Target, a STAS/SEC14 domain-containing protein from Pseudomonadota: MGHTVFLSDCGRFVGCRVHEDVTIERARRFTEDTVAFGKARRITLFLYDVRGARNIETVFHNYRFANEDMARLNVNRAGSVAVVTDPDDHSHDFVETAVRNAGYDVRMFGDYDSAVCWLLTRQRPALGAQQ

Starting binder, a nanobody: QVQLQESGGGLVQAGGSLRLSCAKSGRTGSIEAVGWFRQAPGKEREFVAAIRVGDDYTNYADSVKGRFTILRDKGMNTAYLQMNSLEPEDTAVYYCAALLERIRGEPDFLFWGQGTQVTVSS

Computed backbone of the complex, before any changes:
């Protein structure tokens, strides 16, 4: 299986563990599945665990993913995304920068618990509930 | 390098209370958040609570919500975990962790304390 989508134990974020090296086609698929899972549960916090998976896609395709595919896949711009990488894996650096520059709240972490800590401090309870 | 030191762990009977402290020292960048995690024997480490430094926004694992409170002493660089209505299932090593503000585009990490044992007996 190329990726696994899961609900976090605390129920407040959706996770996606990516099992294969990342191409644009694979990124479209796991993003679509993860966004759909979160939308069904009204969750706007996401964690993508890409440890053991390198981004093998071109800079051009990663740029287009950030600036075209994310909008087409209805990634929520008001949500937040944590990316968990191996500490010495720099292959995801460009796409993270491009996604952030496209206006999405994204941050990269070297371990799972660091990402969880950040995600759970990103969203105030009142933003979506108390308008 | 930031250094975190937990204190306040120990043995307590079910229904009791403990307050854990996390003192920060050493050279640091700005701290964005402080968290508490725990690890019971044979289980993976799990999130317990976190507090955002800027506005003290807090989050809790569902298993501790209503029983545990994370607090911060702005003047002392110290975070606390007040644990009430303790249950045997709360038995674990509790770790304090600090998240620094992102500086360079490198992957971020929590900075961890050494852990303090909490044991809740029947």
């Amino acid at each position: 299986m190329g990726h696994t989508v899961f609900l976090s134990d605390c129920g407040r974020f959706v996770g996606c563990r990516v099992h294969e090296d990342v191409t644009i086609e694979r990124a479209r698929r796991f993003t679509e599945d993860t966004v759909a899972f979160g939308k069904a549960r009204r969750i706007t916090l996401f964690l993508y665990d890409v440890r053991g998976a390198r981004n093998i896609e071109t800079v051009f395709h990663n740029y287009r993913f950030a600036n075209e595919d994310m909008a087409r896949l209805n990634v929520n711009r008001a949500g937040s995304v944590a990316v968990v990488t191996d500490p010495d894996d720099h292959s995801h650096d460009f796409v993270e920068t491009a996604v952030r520059n496209a206006g999405y709240d994204v941050r990269m972490f070297g371990d799972y618990d660091s990402a969880v800590c950040w995600l759970l401090t990103r969203q105030r309870p009142a933003l979506g509930a108390q308008q | 390098q930031v250094q975190l030191q937990e204190s306040g762990g120990g043995l307590v009977q079910a229904g009791g209370s403990l307050r854990l402290s996390c003192a920060k020292s050493g050279r640091t960048g700005s701290i964005e958040a402080v968290g508490w995690f725990r690890q019971a024997p044979g289980k993976e480490r799990e999130f317990v609570a976190a507090i955002r430094v800027g506005d003290d926004y807090t989050n809790y694992a569902d298993s501790v919500k209503g029983r545990f409170t994370i607090l911060r002493d702005k003047g002392m660089n110290t975070a606390y975990l007040q644990m009430n209505s303790l249950e045997p299932e709360d038995t674990a090593v509790y770790y304090c962790a600090a998240l620094l503000e992102r500086i360079r585009g490198e992957p971020d990490f929590l900075f961890w304390g050494q852990g303090t044992q909490v044991t809740v007996s029947s």

Numbering runs sequentially along each chain, without an antibody scheme. The site centers on the target's strand at R107 to F109 and its helix from D113 to T121. The binder's CDR3 lies along the strand, its framework leans on the helix, and CDR2 reaches the helix's end and the loop residue R12.

All structures and binding changes here come from computation, and none is measured. Each mutant is made from, and compared with, the best design so far, called the working design.

## Mutant 1

After A33K+Y57F, the binder is predicted to hold the target far more loosely than the working design does. Binder A33, in CDR1, packs against target T121, while Y57, in CDR2, lies along Q123 to P125 and hydrogen bonds to the Q123 backbone. The mutant has no reliable pose. Lysine may crowd T121, or the lost hydroxyl may matter; the pair cannot be separated.

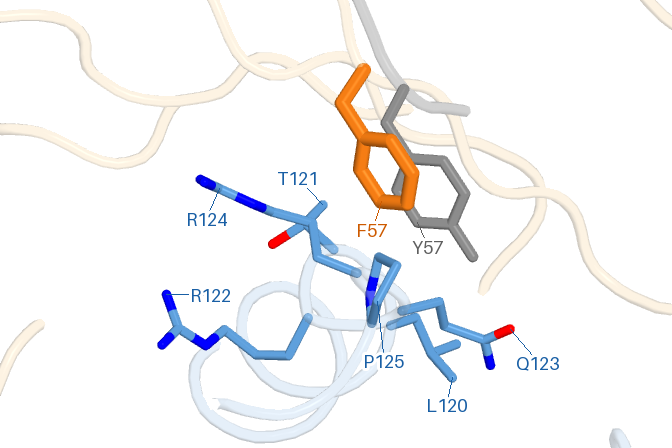
Y57F beside target T121 and Q123 to P125, with the old side chain gray, the new one orange and target residues blue. Only one of the repeated predictions is pictured each time, with dashes for its possible hydrogen bonds; only those that persist from model to model count as bonds in the text.

## Mutant 2

It would seem that P107F leaves predicted affinity much lower. This CDR3 proline rests on target M108 and F109, and the mutant finds no dependable placement. A large aromatic ring may fit poorly here, or the loop may need proline's rigidity.

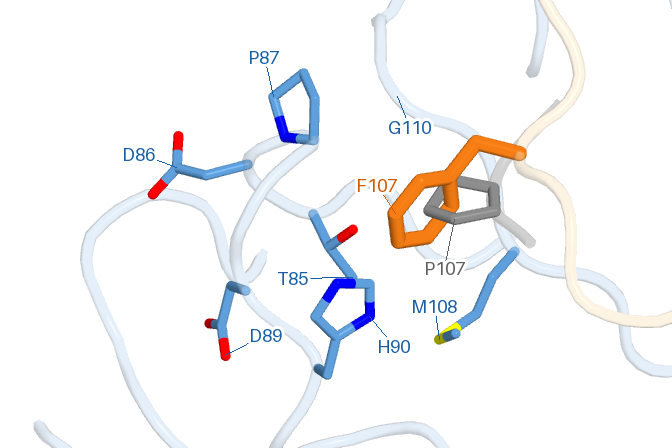
P107F near target T85, P87 and M108.

## Mutant 3

The binder bearing A33F+D108M is expected to engage the target far less tightly than the working design. Binder D108, in CDR3, makes a salt bridge with target R107 and backbone hydrogen bonds with target M108 and G110. No trustworthy pose remains. Enlarging binder A33 is again a suspect, though again it is not tested alone.

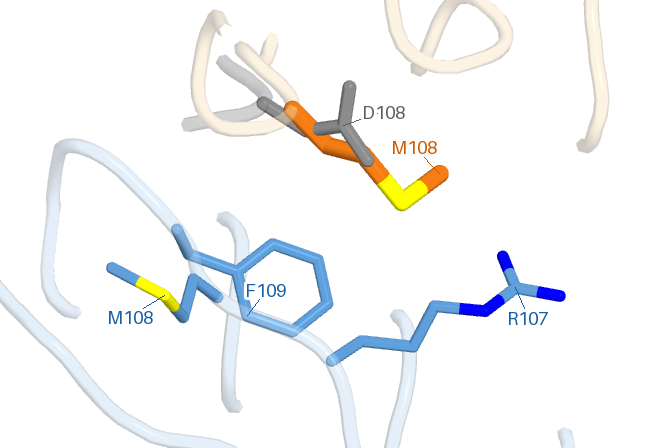
D108M beside target R107, M108 and F109.

## Mutant 4

As I read the prediction, E101K is a large gain for binding. This CDR3 position only grazes target R107, as either glutamate or lysine, so the contacts do not explain the gain. The charge reversal might instead affect the loop's shape. E101K enters the working design.

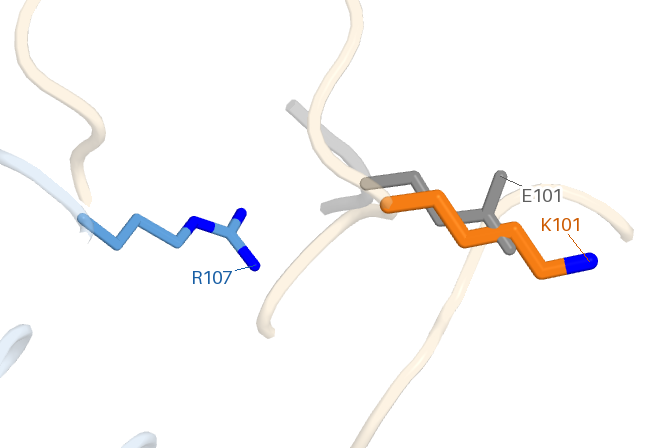
E101K near target R107.

## Mutant 5

F109L seems to diminish predicted affinity sharply. The binder's CDR3 phenylalanine lies against target P87 and G110, and with leucine the binding arrangement becomes uncertain. Branched leucine may suit this backbone-lined surface less well than a flat ring.

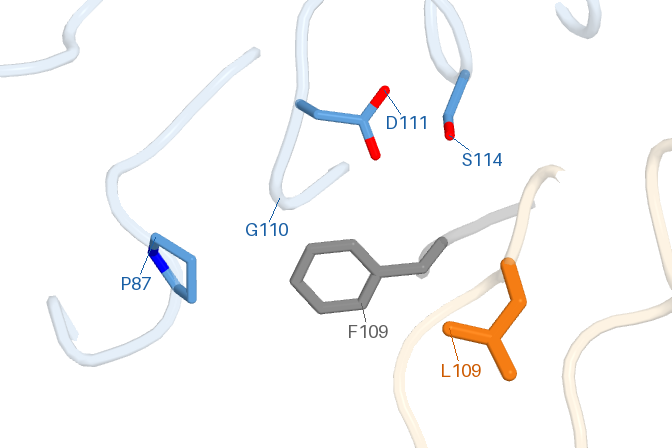
F109L near target P87, G110, D111 and S114.

## Mutant 6

After R52E+R102P, the computed affinity is much lower. Binder R52, in CDR2, hydrogen bonds to the backbone of target T121 and R122. Binder R102, in CDR3, packs against target R100 and R107 despite their like charge. The mutant cannot be placed with confidence. Glutamate cannot donate arginine's hydrogen bonds and proline lacks its reach, so either could be responsible.

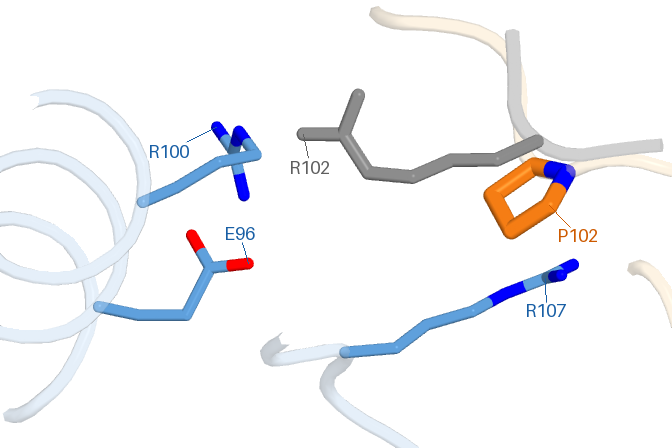
R102P, laid onto the earlier design's pose, with target E96, R100 and R107.

## Mutant 7

After L100P, the binder is modelled to grip more tightly than the working design does. This CDR3 residue hydrogen bonds to target R107 through its backbone, and proline keeps that bond. With the contact unchanged, one plausible inference is that proline stiffens the loop in a useful shape. L100P is carried forward.

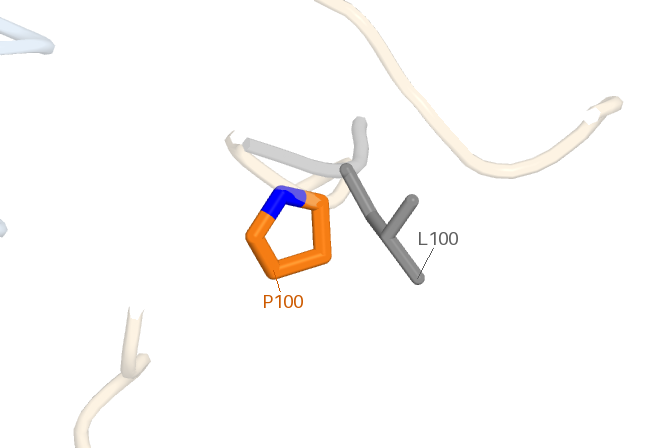
L100P, with no target residue close enough to be drawn.

## Mutant 8

It would seem that R104P+L110W leaves expected affinity far lower. Both are in CDR3: R104 sits near the like charge of target R100, while L110 packs against target D113, S114 and C117 and makes a backbone hydrogen bond to S114. No convincing pose emerges. Tryptophan may be too big against the helix, or proline may distort the loop.

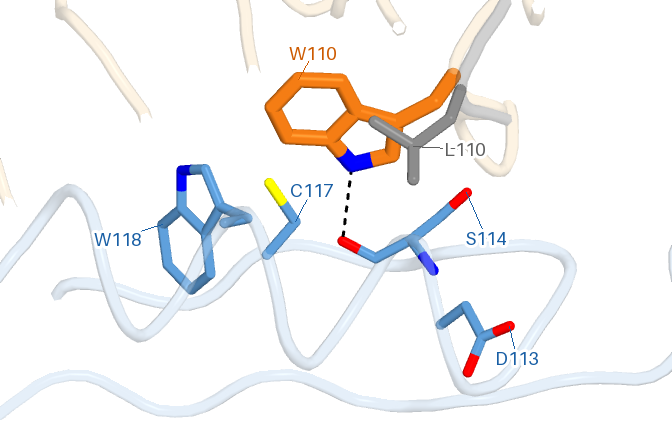
L110W against target D113, S114, C117 and W118.

## Mutant 9

The binder bearing F109E is predicted to engage much less tightly than the working design. Glutamate still touches target G110, but loses P87 and comes close to the negative D111, suggesting repulsion. Binder F37 also loses target C117, while binder L99 gains it and R52 packs against target T121.

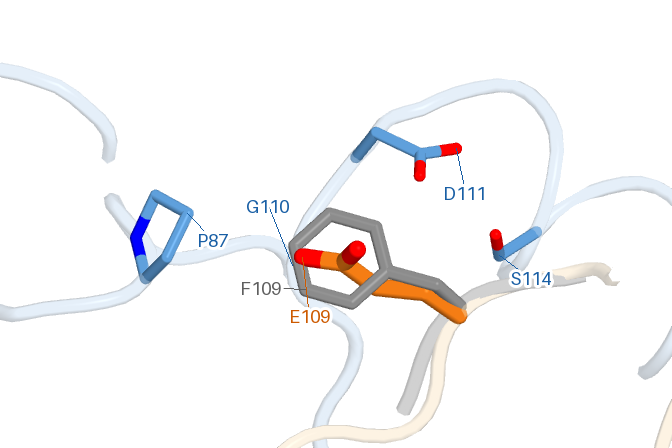
F109E near target P87, G110 and D111.

## Mutant 10

By my reading, L99V is a large predicted loss for binding. Binder L99, in CDR3, packs against target W118. Valine touches both W118 and C117, and binder E32 and Y57 gain hydrogen bonds. However, binder F47 loses target V116 and L110 loses target D113. The shorter side chain may shift how the binder sits on the helix.

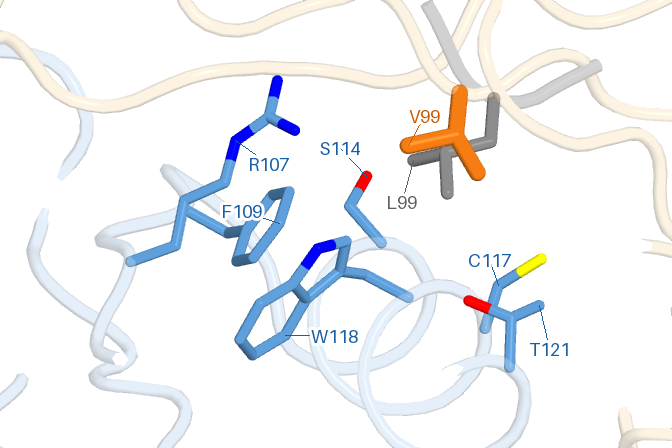
L99V facing target C117 and W118.

## Mutant 11

I103N+D108G seems to enhance computed affinity. Binder position 103, in CDR3, has no lasting target contact before or after. Glycine at 108 gives up the salt bridge to target R107 and the packing on target F109, but keeps the backbone hydrogen bonds to M108 and G110. Binder P107 also loses target M108.

The salt bridge thus looks dispensable. Glycine might ease backbone pairing, or asparagine might suit an exposed position, but neither can take the credit alone. Both join the working design.

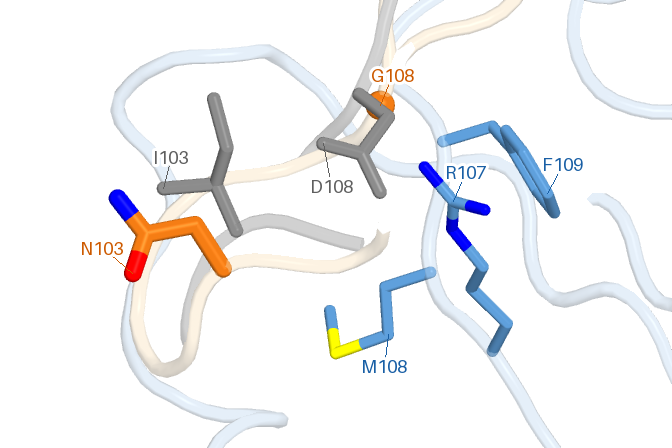
D108G and I103N with target R107, M108 and F109.

## Mutant 12

After L99V, now on the updated working design, predicted affinity is again much lower. Here leucine touches target C117 and W118, and valine only W118. Binder F47 again loses target V116, and both L110 and W112 lose target D113. The repetition supports the idea that leucine helps seat the binder on the helix.

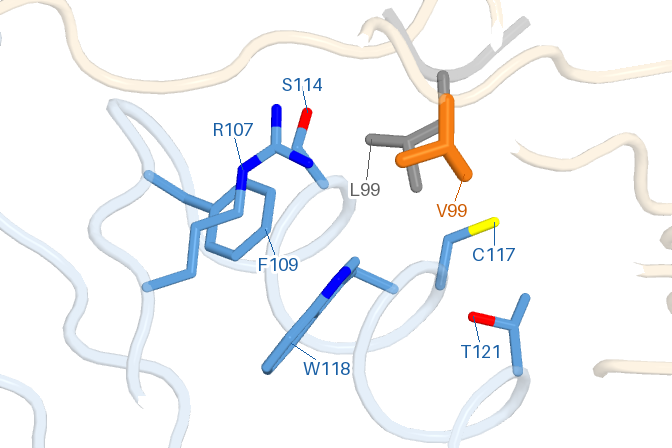
L99V near target S114, C117 and W118.

## Mutant 13

After F109S, the binder is expected to hold on about as tightly as the working design does. Serine gives up the packing on target P87 and G110 and merely brushes D111 and S114. The ring is therefore not essential in this background. A small neutral residue may avoid the problems of leucine or glutamate, although those were tried in earlier designs. The working design keeps phenylalanine.

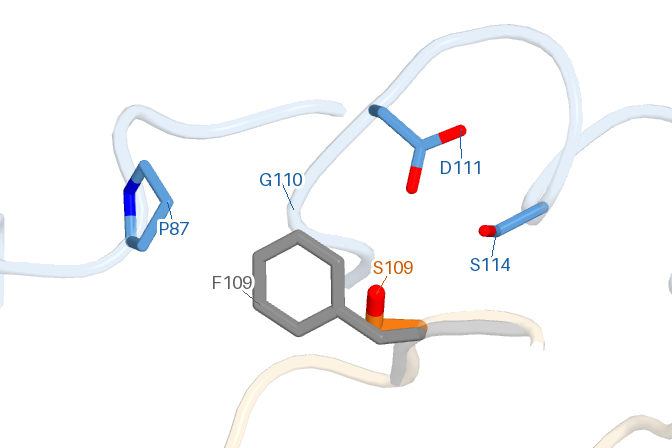
F109S near target P87, G110, D111 and S114.

## Mutant 14

It would seem that R52Y+P107K leaves modelled affinity much lower. Binder Y52 packs against target T121 but lacks arginine's hydrogen bond to its backbone. Binder K107 keeps target F109, adds M108, and hydrogen bonds to T85 and the backbone of P87 and D89. These extra contacts may fail to make up for the lost arginine bond, proline's rigidity, or both.

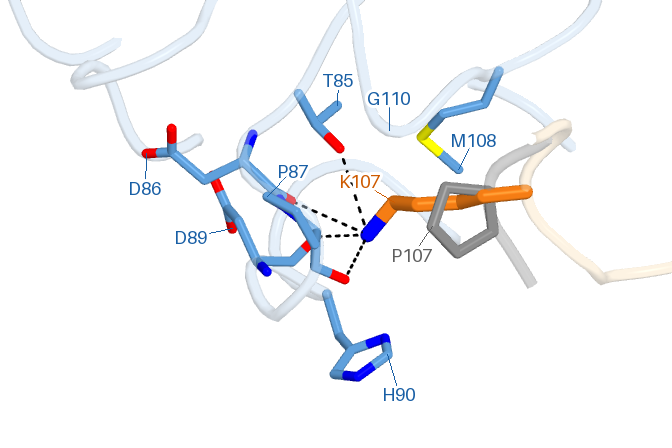
P107K near target T85, P87, D89 and M108.

## Mutant 15

The binder bearing E32A is computed to engage far less tightly than the working design. This CDR1 glutamate forms a salt bridge with target R107, whereas alanine makes no consistent contact. Binder R102 also loses its packing on target R100. With D108 already gone, E32 is R107's remaining acidic partner, which probably explains the cost.

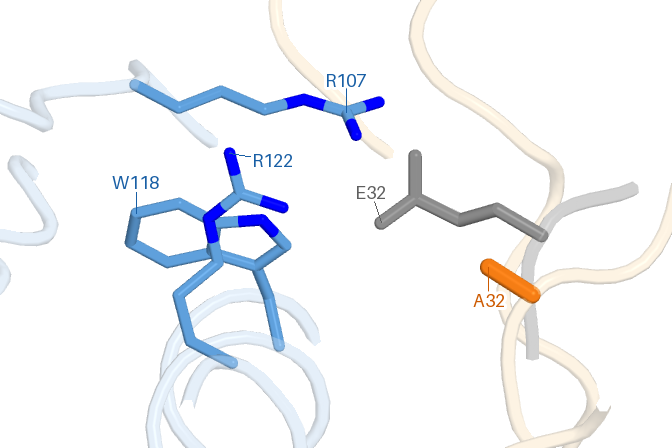
E32A near target R107, W118 and R122.

## Mutant 16

L110F seems to diminish predicted affinity greatly. Binder L110 fits against target D113, S114 and C117, and phenylalanine leaves no reliable pose. Together with the mutant containing L110W, this suggests little room for an aromatic ring here.

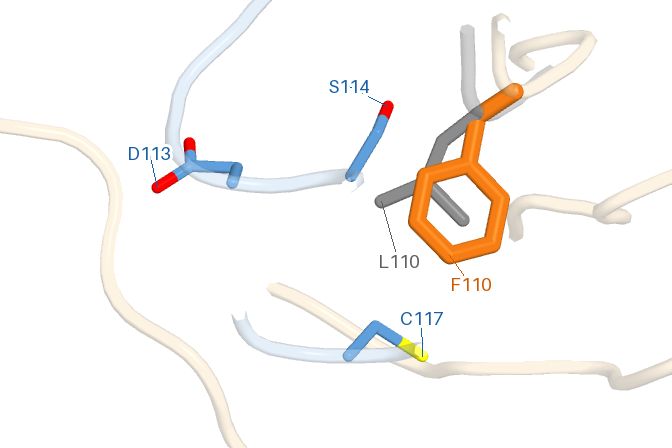
L110F against target D113, S114 and C117.

## The final design

The best design overall carries L100P+E101K+I103N+D108G, all in CDR3. It has a confident modelled interface and is predicted to bind far better than the start.

Final sequence: QVQLQESGGGLVQAGGSLRLSCAKSGRTGSIEAVGWFRQAPGKEREFVAAIRVGDDYTNYADSVKGRFTILRDKGMNTAYLQMNSLEPEDTAVYYCAALPKRNRGEPGFLFWGQGTQVTVSS

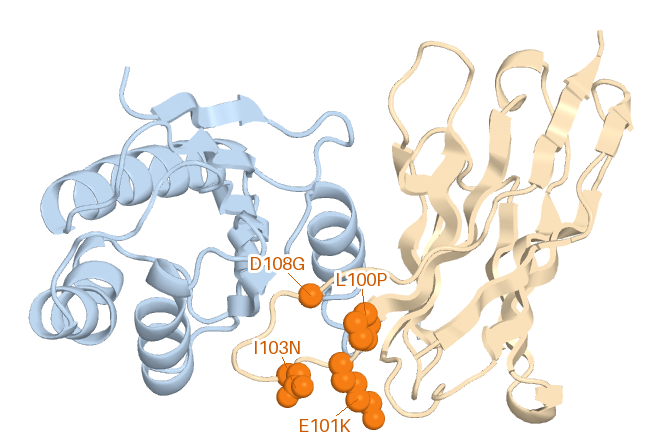
The whole final complex, with the target pale blue, the binder pale orange and side chains that differ from the start as orange spheres.

## What this target wants

The predictions favor an acidic residue at binder position 32 facing target R107, and CDR3 backbone hydrogen bonds to target R107, M108 and G110. Against the helix they favor leucines at binder 99 and 110, avoiding valine at the first and aromatic rings at the second. Binder F37, F47 and W112 complete the packing, while R45 pairs with target D113 and D62 with target R12, although none of these was varied.

Within CDR3, the predictions favor proline at 100 and 107, lysine at 101, and N103 together with G108. Binder 109 accepts phenylalanine or, in the final background, serine; leucine and glutamate are best avoided. Keeping binder A33 small and retaining R52, Y57 and R102 is prudent, though the evidence comes only from paired mutations. Throughout, the predictions favor preserving the fit to strand and helix over simply adding contacts.